The target is frataxin, the intracellular iron chaperone of Bacillus subtilis.

Target sequence: MDVFSEYLAGIADPFHRERTEEVLTWIKNKYPNLHTEIKWNQPMFTDHGTFIIGFSVSKKHLAVAPEKVTIAHVEDDIVKAGYDYTEQLIRIPWNGPVDYTLLEKMIEFNILDKADCSTFWRK

Starting antibody Fv, numbered sequentially along each chain: VH: EVQLVQSGAEVKKPGESLKISCKGSGYTFTDSGIGWVRQMPGKGLEWMGLIDTGDSYTEYSPSFQGQVTISADKSITTAYLQWSSLKASDTAMYYCARITDPFTYRFDSWGQGTLVTVSS VL: DIVMTQTPLSSPVTLGQPASISCRSSQSFRHKDSDALISWLQQRPGQPPRLLIYEASDRASGVPDRFSGSGAGTDFTLKISRVEAEDVGVYYCMQTTRYPFTFGGGTKVEIK

A model of the two together, with the target as the first chain:
Amino acid sequence: MDVFSEYLAGIADPFHRERTEEVLTWIKNKYPNLHTEIKWNQPMFTDHGTFIIGFSVSKKHLAVAPEKVTIAHVEDDIVKAGYDYTEQLIRIPWNGPVDYTLLEKMIEFNILDKADCSTFWRK
Amino acid sequence: EVQLVQSGAEVKKPGESLKISCKGSGYTFTDSGIGWVRQMPGKGLEWMGLIDTGDSYTEYSPSFQGQVTISADKSITTAYLQWSSLKASDTAMYYCARITDPFTYRFDSWGQGTLVTVSS
Amino acid sequence: DIVMTQTPLSSPVTLGQPASISCRSSQSFRHKDSDALISWLQQRPGQPPRLLIYEASDRASGVPDRFSGSGAGTDFTLKISRVEAEDVGVYYCMQTTRYPFTFGGGTKVEIK
């Protein structure tokens, strides 16, 4: 967690901090080949220099950013989880469960779909 | 104490080139974006574009694509807005702003503005 | 482009009274009718813009709690619970959901 430690310390609400740490740690342990970094003050995971998944904390939710193509791909799963979402973000309420199966689907889709991607973001 | 300090006011003639600057301090310059916003006299705000100062990725509003160049020099923590040929209609106040969070785009710190006057 | 329409254009307010500013986006295409990437900016006379609210309802650091944001779908509101003299200025909504980012036309708050 070294790269995320300062970011996590900056989350004022202890329940939000603990939840965020839990999610980031779970991803790091499950996908140890992903690289961890902070970009624009937000935590994210990359693979061979391309973006896989990132996170943003707000007052009401943990936002998950998997890129627009991936949200479209898993839209039915987002609806089944009961999460609010936009074209680019999925919103996991602090007072509800994290759907780790959904996270797995998004991360694994991006690893495969972006295997030949040479840019940080999808074009 | 995040600060964005912009270069001073400019008085120019149509057809001249111009490069204005926005120097960031009090944070890690390469860990954010810088956005540029135009405010024409007596008018509202217009987003012109942004740069990721870490990798030089740029995104332009269609209204400004091809009209300006956004760039950065990370060695001196400075972003730039540049015209190759100014028009009288470029007369405006230009603001830079630091953008954090590449997913929600928080314009959380603003420069003081650079007034550009283009008159024949 | 997403058009942001602000009302009113001008809001003269007696000191200590509330003010309410509306912002409507031209698009809502979400299944859950959520367009949460709305920011509110304050521009005091002769000053640069200042971030007040992001993600429709979250106050930026150092912003007094008399400022609150709300809304969903296409309709968003900034409220000032008790207007103070320092609140005079122009208020803009801004969407950052889709490029290009776009601003509302502004609402001038002034003391009458």
């Amino acid at each position: 967690m070294d790269v995320f430690s300062e970011y996590l310390a900056g989350i004022a609400d202890p329940f939000h901090r603990e939840r965020t740490e839990e999610v980031l740690t779970w991803i790091k342990n499950k996908y140890p080949n992903l690289h961890t970094e902070i970009k624009w003050n937000q935590p994210m995971f990359t693979d061979h220099g391309t973006f896989i998944i990132g996170f943003s904390v707000s007052k009401k939710h943990l936002a998950v950013a998997p890129e627009k193509v991936t949200i479209a791909h898993v839209e039915d799963d987002i609806v089944k989880a009961g999460y609010d979402y936009t074209e680019q973000l999925i919103r996991i309420p602090w007072n509800g469960p994290v759907d780790y199966t959904l996270l797995e689907k998004m991360i694994e889709f991006n690893i495969l779909d972006k295997a030949d991607c040479s840019t940080f973001w999808r074009k | 104490e995040v600060q964005l300090v912009q270069s001073g006011a400019e008085v120019k003639k149509p057809g001249e080139s111009l490069k204005i600057s926005c120097k960031g301090s009090g944070y890690t310059f390469t860990d954010s974006g810088i956005g540029w916003v135009r405010q024409m006299p007596g008018k509202g705000l217009e987003w012109m574009g942004l740069i990721d100062t870490g990798d030089s990725y740029t995104e332009y509003s269609p209204s400004f694509q091809g009209q300006v160049t956004i760039s950065a020099d990370k060695s001196i923590t400075t972003a730039y807005l540049q015209w190759s040929s100014l028009k009288a209609s470029d007369t405006a106040m230009y603001y830079c702003a630091r953008i954090t969070d590449p997913f929600t785009y928080r314009f959380d710190s603003w420069g003081q503005g650079t007034l550009v006057t283009v008159s024949s | 482009d997403i058009v942001m329409t602000q009302t009113p254009l001008s809001s003269p307010v007696t000191l200590g009274q509330p003010a309410s500013i509306s912002c409507r986006s031209s698009q809502s295409f979400r299944h859950k009718d959520s367009d949460a990437l709305i920011s509110w900016l304050q521009q005091r006379p002769g000053q640069p813009p200042r971030l007040l609210i992001y993600e429709a309802s979250d106050r930026a650091s150092g912003v007094p709690d008399r400022f609150s944001g709300s809304g969903a779908g296409t309709d968003f509101t900034l409220k000032i619970s008790r207007v103070e003299a320092e609140d005079v200025g122009v208020y803009y909504c801004m969407q950052t959901t889709r490029y290009p980012f776009t601003f509302g036309g502004g609402t001038k708050v002034e003391i009458k």

All structures and binding effects here are computed predictions, and none has been measured.

## Variant 1

The swaps are VH D101N + VL S34T. VH D101 pairs backbones with target W40, rests against Q42 and hydrogen-bonds to S56, while VL S34 hydrogen-bonds to target D84 and R91. The result is predicted to bind better than the starting design and becomes the baseline.

VH N101 keeps the same contacts, VL T34 only grazes target T86, and VH D55 loses its salt bridge to target K39. Removing charge at VH 101 may make burial cheaper, but the contacts do not explain the gain.

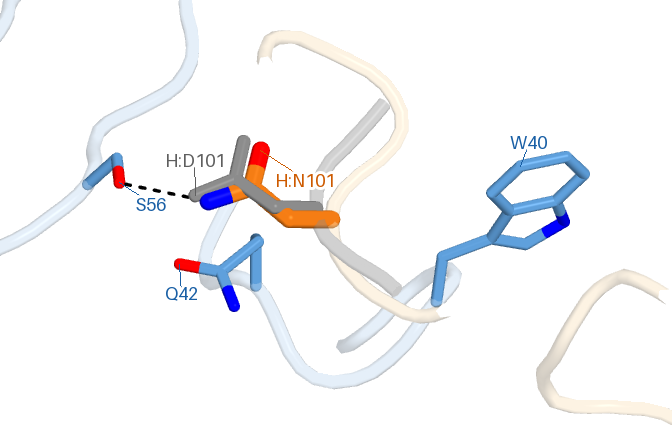
VH D101N (old side chain gray, new orange) with target W40, Q42 and S56 (blue). In every panel, a dashed line is a polar contact in that particular model; some don't hold up in repeat predictions, and the text doesn't count them.

## Variant 2

In VL H31S + VL D58N, the old histidine grazes target Y85, and the aspartate touches target S58 and bonds to the K59 backbone. Predicted binding worsens, so the baseline stays.

VL S31 has no stable contact, although VL N58 adds a hydrogen bond to target S58 and VL R30 gains a salt bridge to target E75. The cause of the decline is unclear.

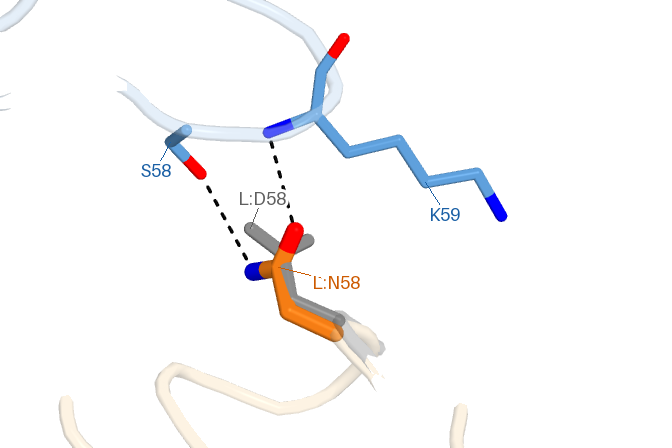
VL D58N with target S58 and K59.

## Variant 3

VL D33Y + VL D35E replaces one aspartate with no regular partner and another salt-bridged to target R91. The pair lowers modelled affinity and is dropped.

VL Y33 bonds to target E75 and the E87 backbone, and VL E35 keeps the bridge while reaching target T86. However, VL R98 loses its salt bridge to target E87, which may outweigh these additions.

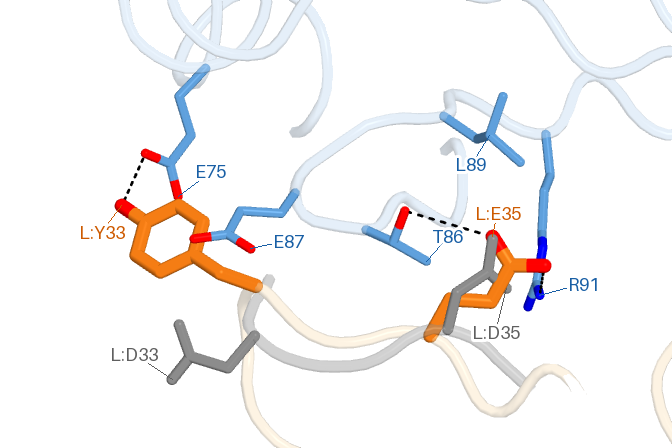
VL D33Y + VL D35E with target E75, T86, E87 and R91.

## Variant 4

Before VH P102V + VL H31R, the proline sits against target W40, Q42 and W121, and the histidine brushes target Y85. The model suggests little effect on binding, and the baseline stands.

VH V102 loses target Q42, while VL R31 forms a salt bridge with target E75 and a hydrogen bond with Y85. Gains and losses may cancel.

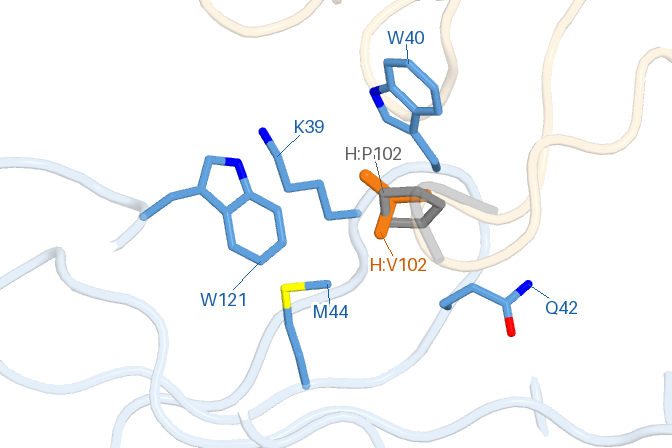
VH P102V with target W40, Q42 and W121.

## Variant 5

VL D35L + VL S57E changes the aspartate paired with target R91 and a serine skimming target K59 and K60. Computed affinity is neither gained nor lost, and neither swap is kept.

VL L35 lies against target H61, L89 and R91, and VL E57 forms a salt bridge with target K60. These contacts may compensate for the lost bridge.

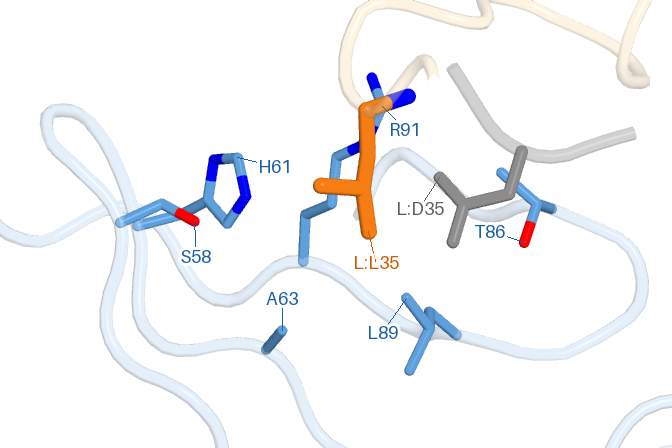
VL D35L with target H61, L89 and R91, the old binder overlaid on the new pose.

## Variant 6

In VH G33M + VL D58Y, the glycine lightly touches target W40, and the aspartate contacts target S58 and K59. This is predicted to be a far poorer binder and is discarded.

The model cannot place it reliably, so new contacts are unknown. Methionine may crowd target W40, but either bulky replacement could be responsible.

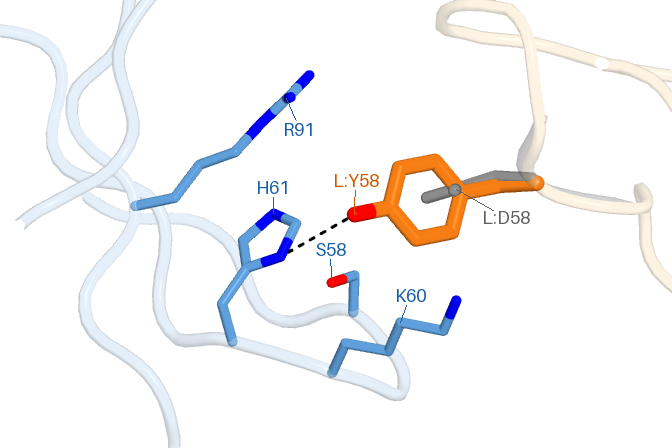
VL D58Y with target S58, K60 and H61, the old binder overlaid on the new pose.

## Variant 7

VL K32N + VL D33N alters a lysine grazing target Y85 and T86 and an aspartate without lasting contacts. Predicted binding holds, and the baseline is unchanged.

VL N32 hydrogen-bonds to target Y85, VL N33 stays unengaged, and VH F103 loses target M44. This pair of opposite charges seems dispensable.

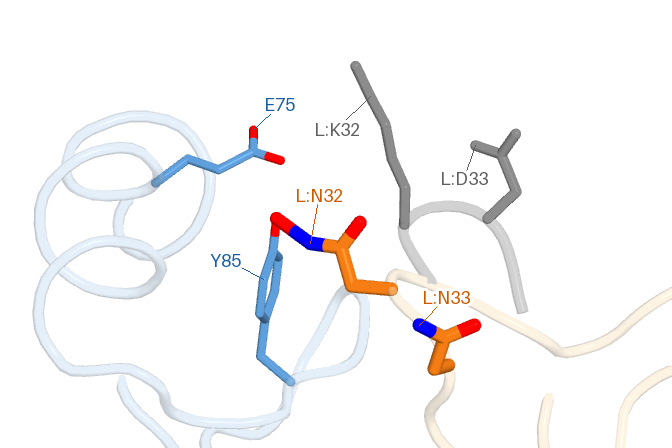
VL K32N + VL D33N with target E75 and Y85, the old binder overlaid on the new pose.

## Variant 8

The swaps are VH S32Y + VH F103P. The serine brushes target W40, while the phenylalanine nestles among target Q42, M44, F51, G54, F55, A65, L89 and W121. The pair lowers predicted affinity and is dropped.

VH Y32 leans on target W40, but VH P103 reaches only target A65, Q88 and L89. The pose shifts, and VH D52 loses its bonds to target K39 and W40. Proline probably cannot fill the largely hydrophobic site that holds the ring.

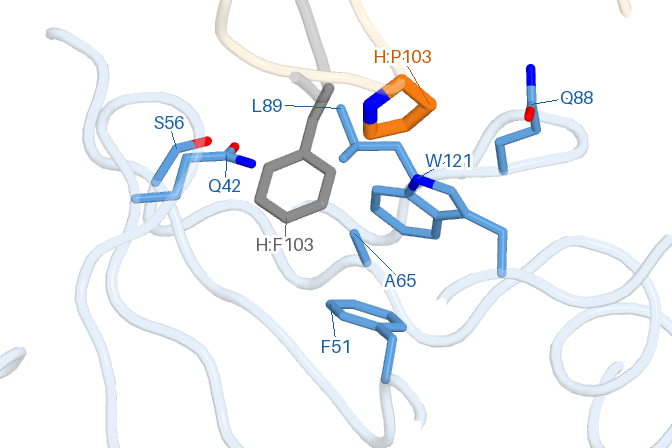
VH F103P with target F51, A65, Q88, L89 and W121.

## Variant 9

VH N101M + VL D35H replaces the asparagine contacting target W40, Q42 and S56 and the aspartate bridging to target R91. According to the model, binding likely diminishes sharply, so the baseline stays.

No trustworthy pose emerges. Methionine cannot reproduce the amide's hydrogen bonding, and histidine lacks the negative charge. Since variant 5 tolerates an uncharged VL 35, suspicion leans toward VH 101, though neither swap is isolated.

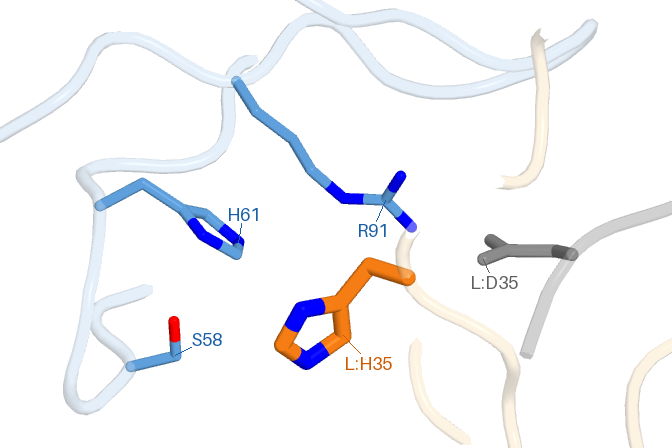
VL D35H with target S58, H61 and R91, the old binder overlaid on the new pose.

## Variant 10

Both old residues in VH D31N + VH Y105F touch target W40, the aspartate through its backbone and the tyrosine by packing. The pair brings a gain in computed affinity and becomes the baseline.

VH N31 rests against target K39 and hydrogen-bonds to N41 and the W40 backbone. VH F105 still meets target W40. The amide may suit this loop better, and the tyrosine hydroxyl appears unnecessary, but the contributions cannot be separated.

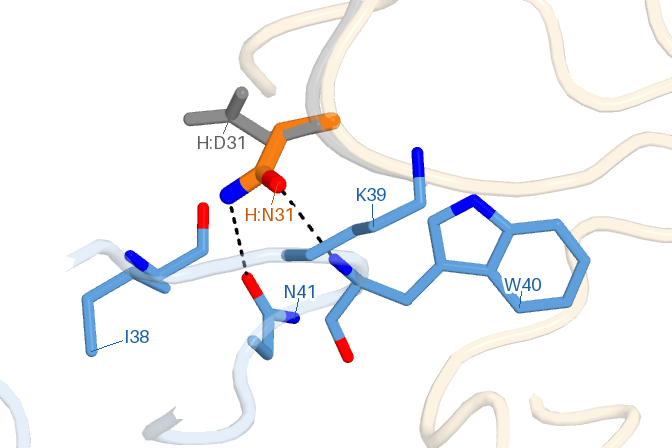
VH D31N with target I38, K39, W40 and N41.

## Variant 11

In VL R98K + VL Y99R, the old arginine forms a salt bridge with target E87, and the tyrosine has no persistent contact. Binding is predicted to be on par with the baseline, which is retained.

VL K98 only skims target E87, and VL R99 finds no partner. VL R30 now bridges to target E87, possibly covering the loss.

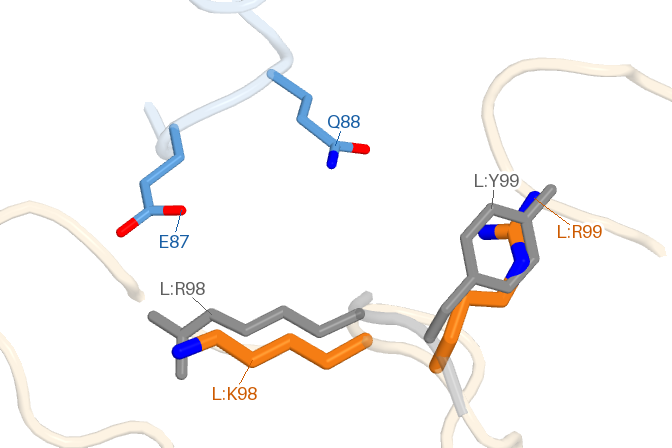
VL R98K + VL Y99R with target E87 and Q88.

## Variant 12

VH S32A + VH G54D changes a serine with a backbone hydrogen bond to target W40 and a glycine with no regular partner. Modelled binding holds steady, and neither swap is carried forward.

VH A32 and VH D54 merely brush target W40 and K39, respectively. Elsewhere, VH N101 loses its bond to target S56 while VH F103 picks up target L89, suggesting a roughly even trade.

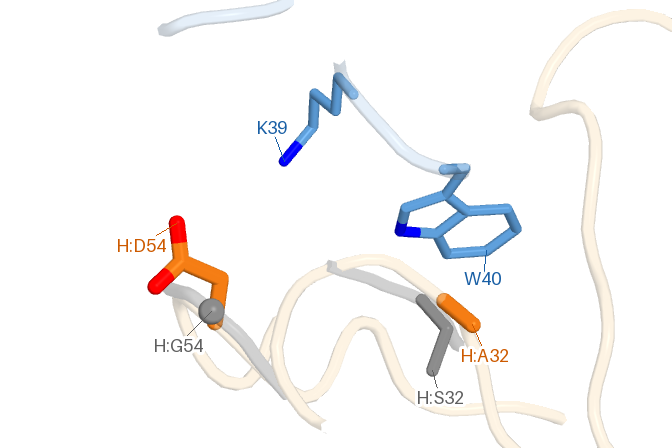
VH S32A + VH G54D with target K39 and W40.

## Variant 13

Before VL R30G + VL D58N, the arginine grazes target Y85 and T86, and the aspartate bonds to the backbone of target K59. The pair keeps expected affinity at baseline and is not adopted.

VL G30 lightly touches target D84, Y85 and T86, and VL N58 loses the bond. Neither original side chain appears essential.

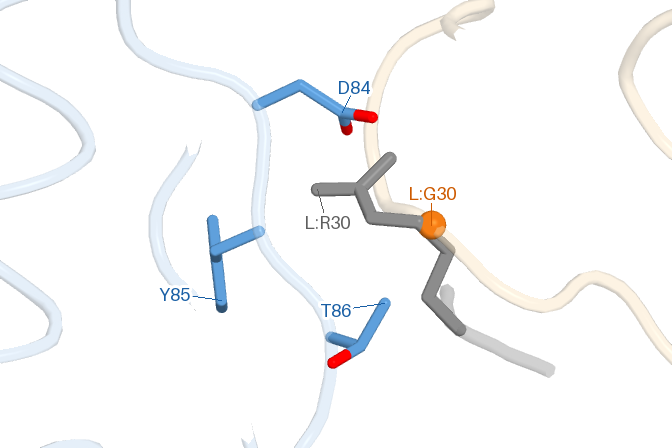
VL R30G with target D84, Y85 and T86.

## Variant 14

VL R30S + VL H31S replaces the same arginine and a histidine now resting against target Y85. The model indicates that the pair likely enhances binding, and it becomes the baseline.

VL S30 hydrogen-bonds to target D84 and R91, and VL S31 to target D84 and the Y85 backbone. VL K32 gains bonds to target G82 and D84, while VL D58 releases target K59. Small polar side chains may let the loop settle closer. VL H31S also appears in the poorer variant 2, so its value probably depends on context.

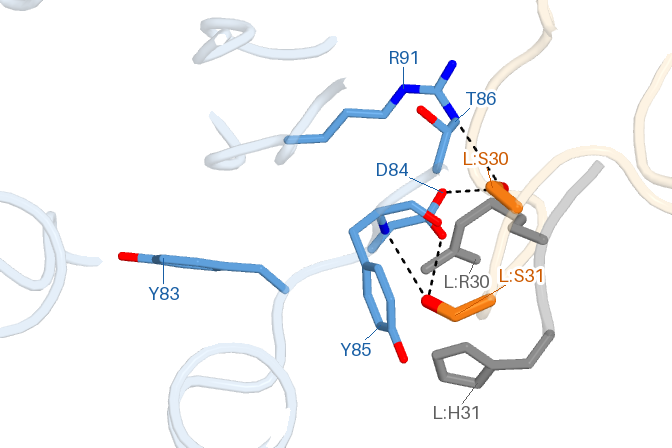
VL R30S + VL H31S with target D84, Y85 and R91, the old binder overlaid on the new pose.

## Final design

Variant 14 is the best overall and is predicted to bind far better than the start. It carries VH D31N + VH D101N + VH Y105F + VL R30S + VL H31S + VL S34T.

Final sequence: VH: EVQLVQSGAEVKKPGESLKISCKGSGYTFTNSGIGWVRQMPGKGLEWMGLIDTGDSYTEYSPSFQGQVTISADKSITTAYLQWSSLKASDTAMYYCARITNPFTFRFDSWGQGTLVTVSS VL: DIVMTQTPLSSPVTLGQPASISCRSSQSFSSKDTDALISWLQQRPGQPPRLLIYEASDRASGVPDRFSGSGAGTDFTLKISRVEAEDVGVYYCMQTTRYPFTFGGGTKVEIK

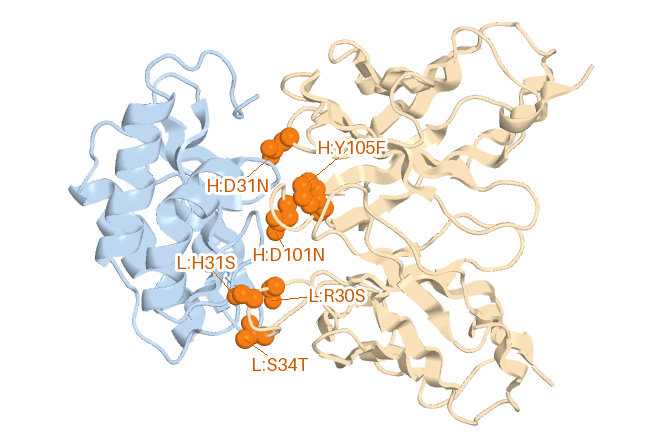
The final complex, with the target pale blue, the binder pale orange and changed side chains as orange spheres.

## What the predictions favor

The interface centers on CDR-H3. The predictions favor an aromatic ring at VH 103 against target M44, F51, F55 and W121, with nonpolar VH I99, P102 and F105 around target W40. Neutral amides suit VH 31 and 101, where they hydrogen-bond to target W40 and S56. The final salt bridges join VH D52 to target K39 and VL R98 to target E87.

In CDR-L1, the predictions favor small hydroxyl side chains at VL 30, 31 and 34, bonding around target D84. Every swap comes in a pair, so these individual preferences remain inferences.

The combinations to avoid most are added bulk at VH 33 and VL 58, and methionine at VH 101 with histidine at VL 35. Proline at VH 103 also looks unfavorable. Extra contacts from larger CDR-L1 side chains bring no predicted gain in variants 3 and 4, so a new bond is best judged alongside whatever is lost elsewhere.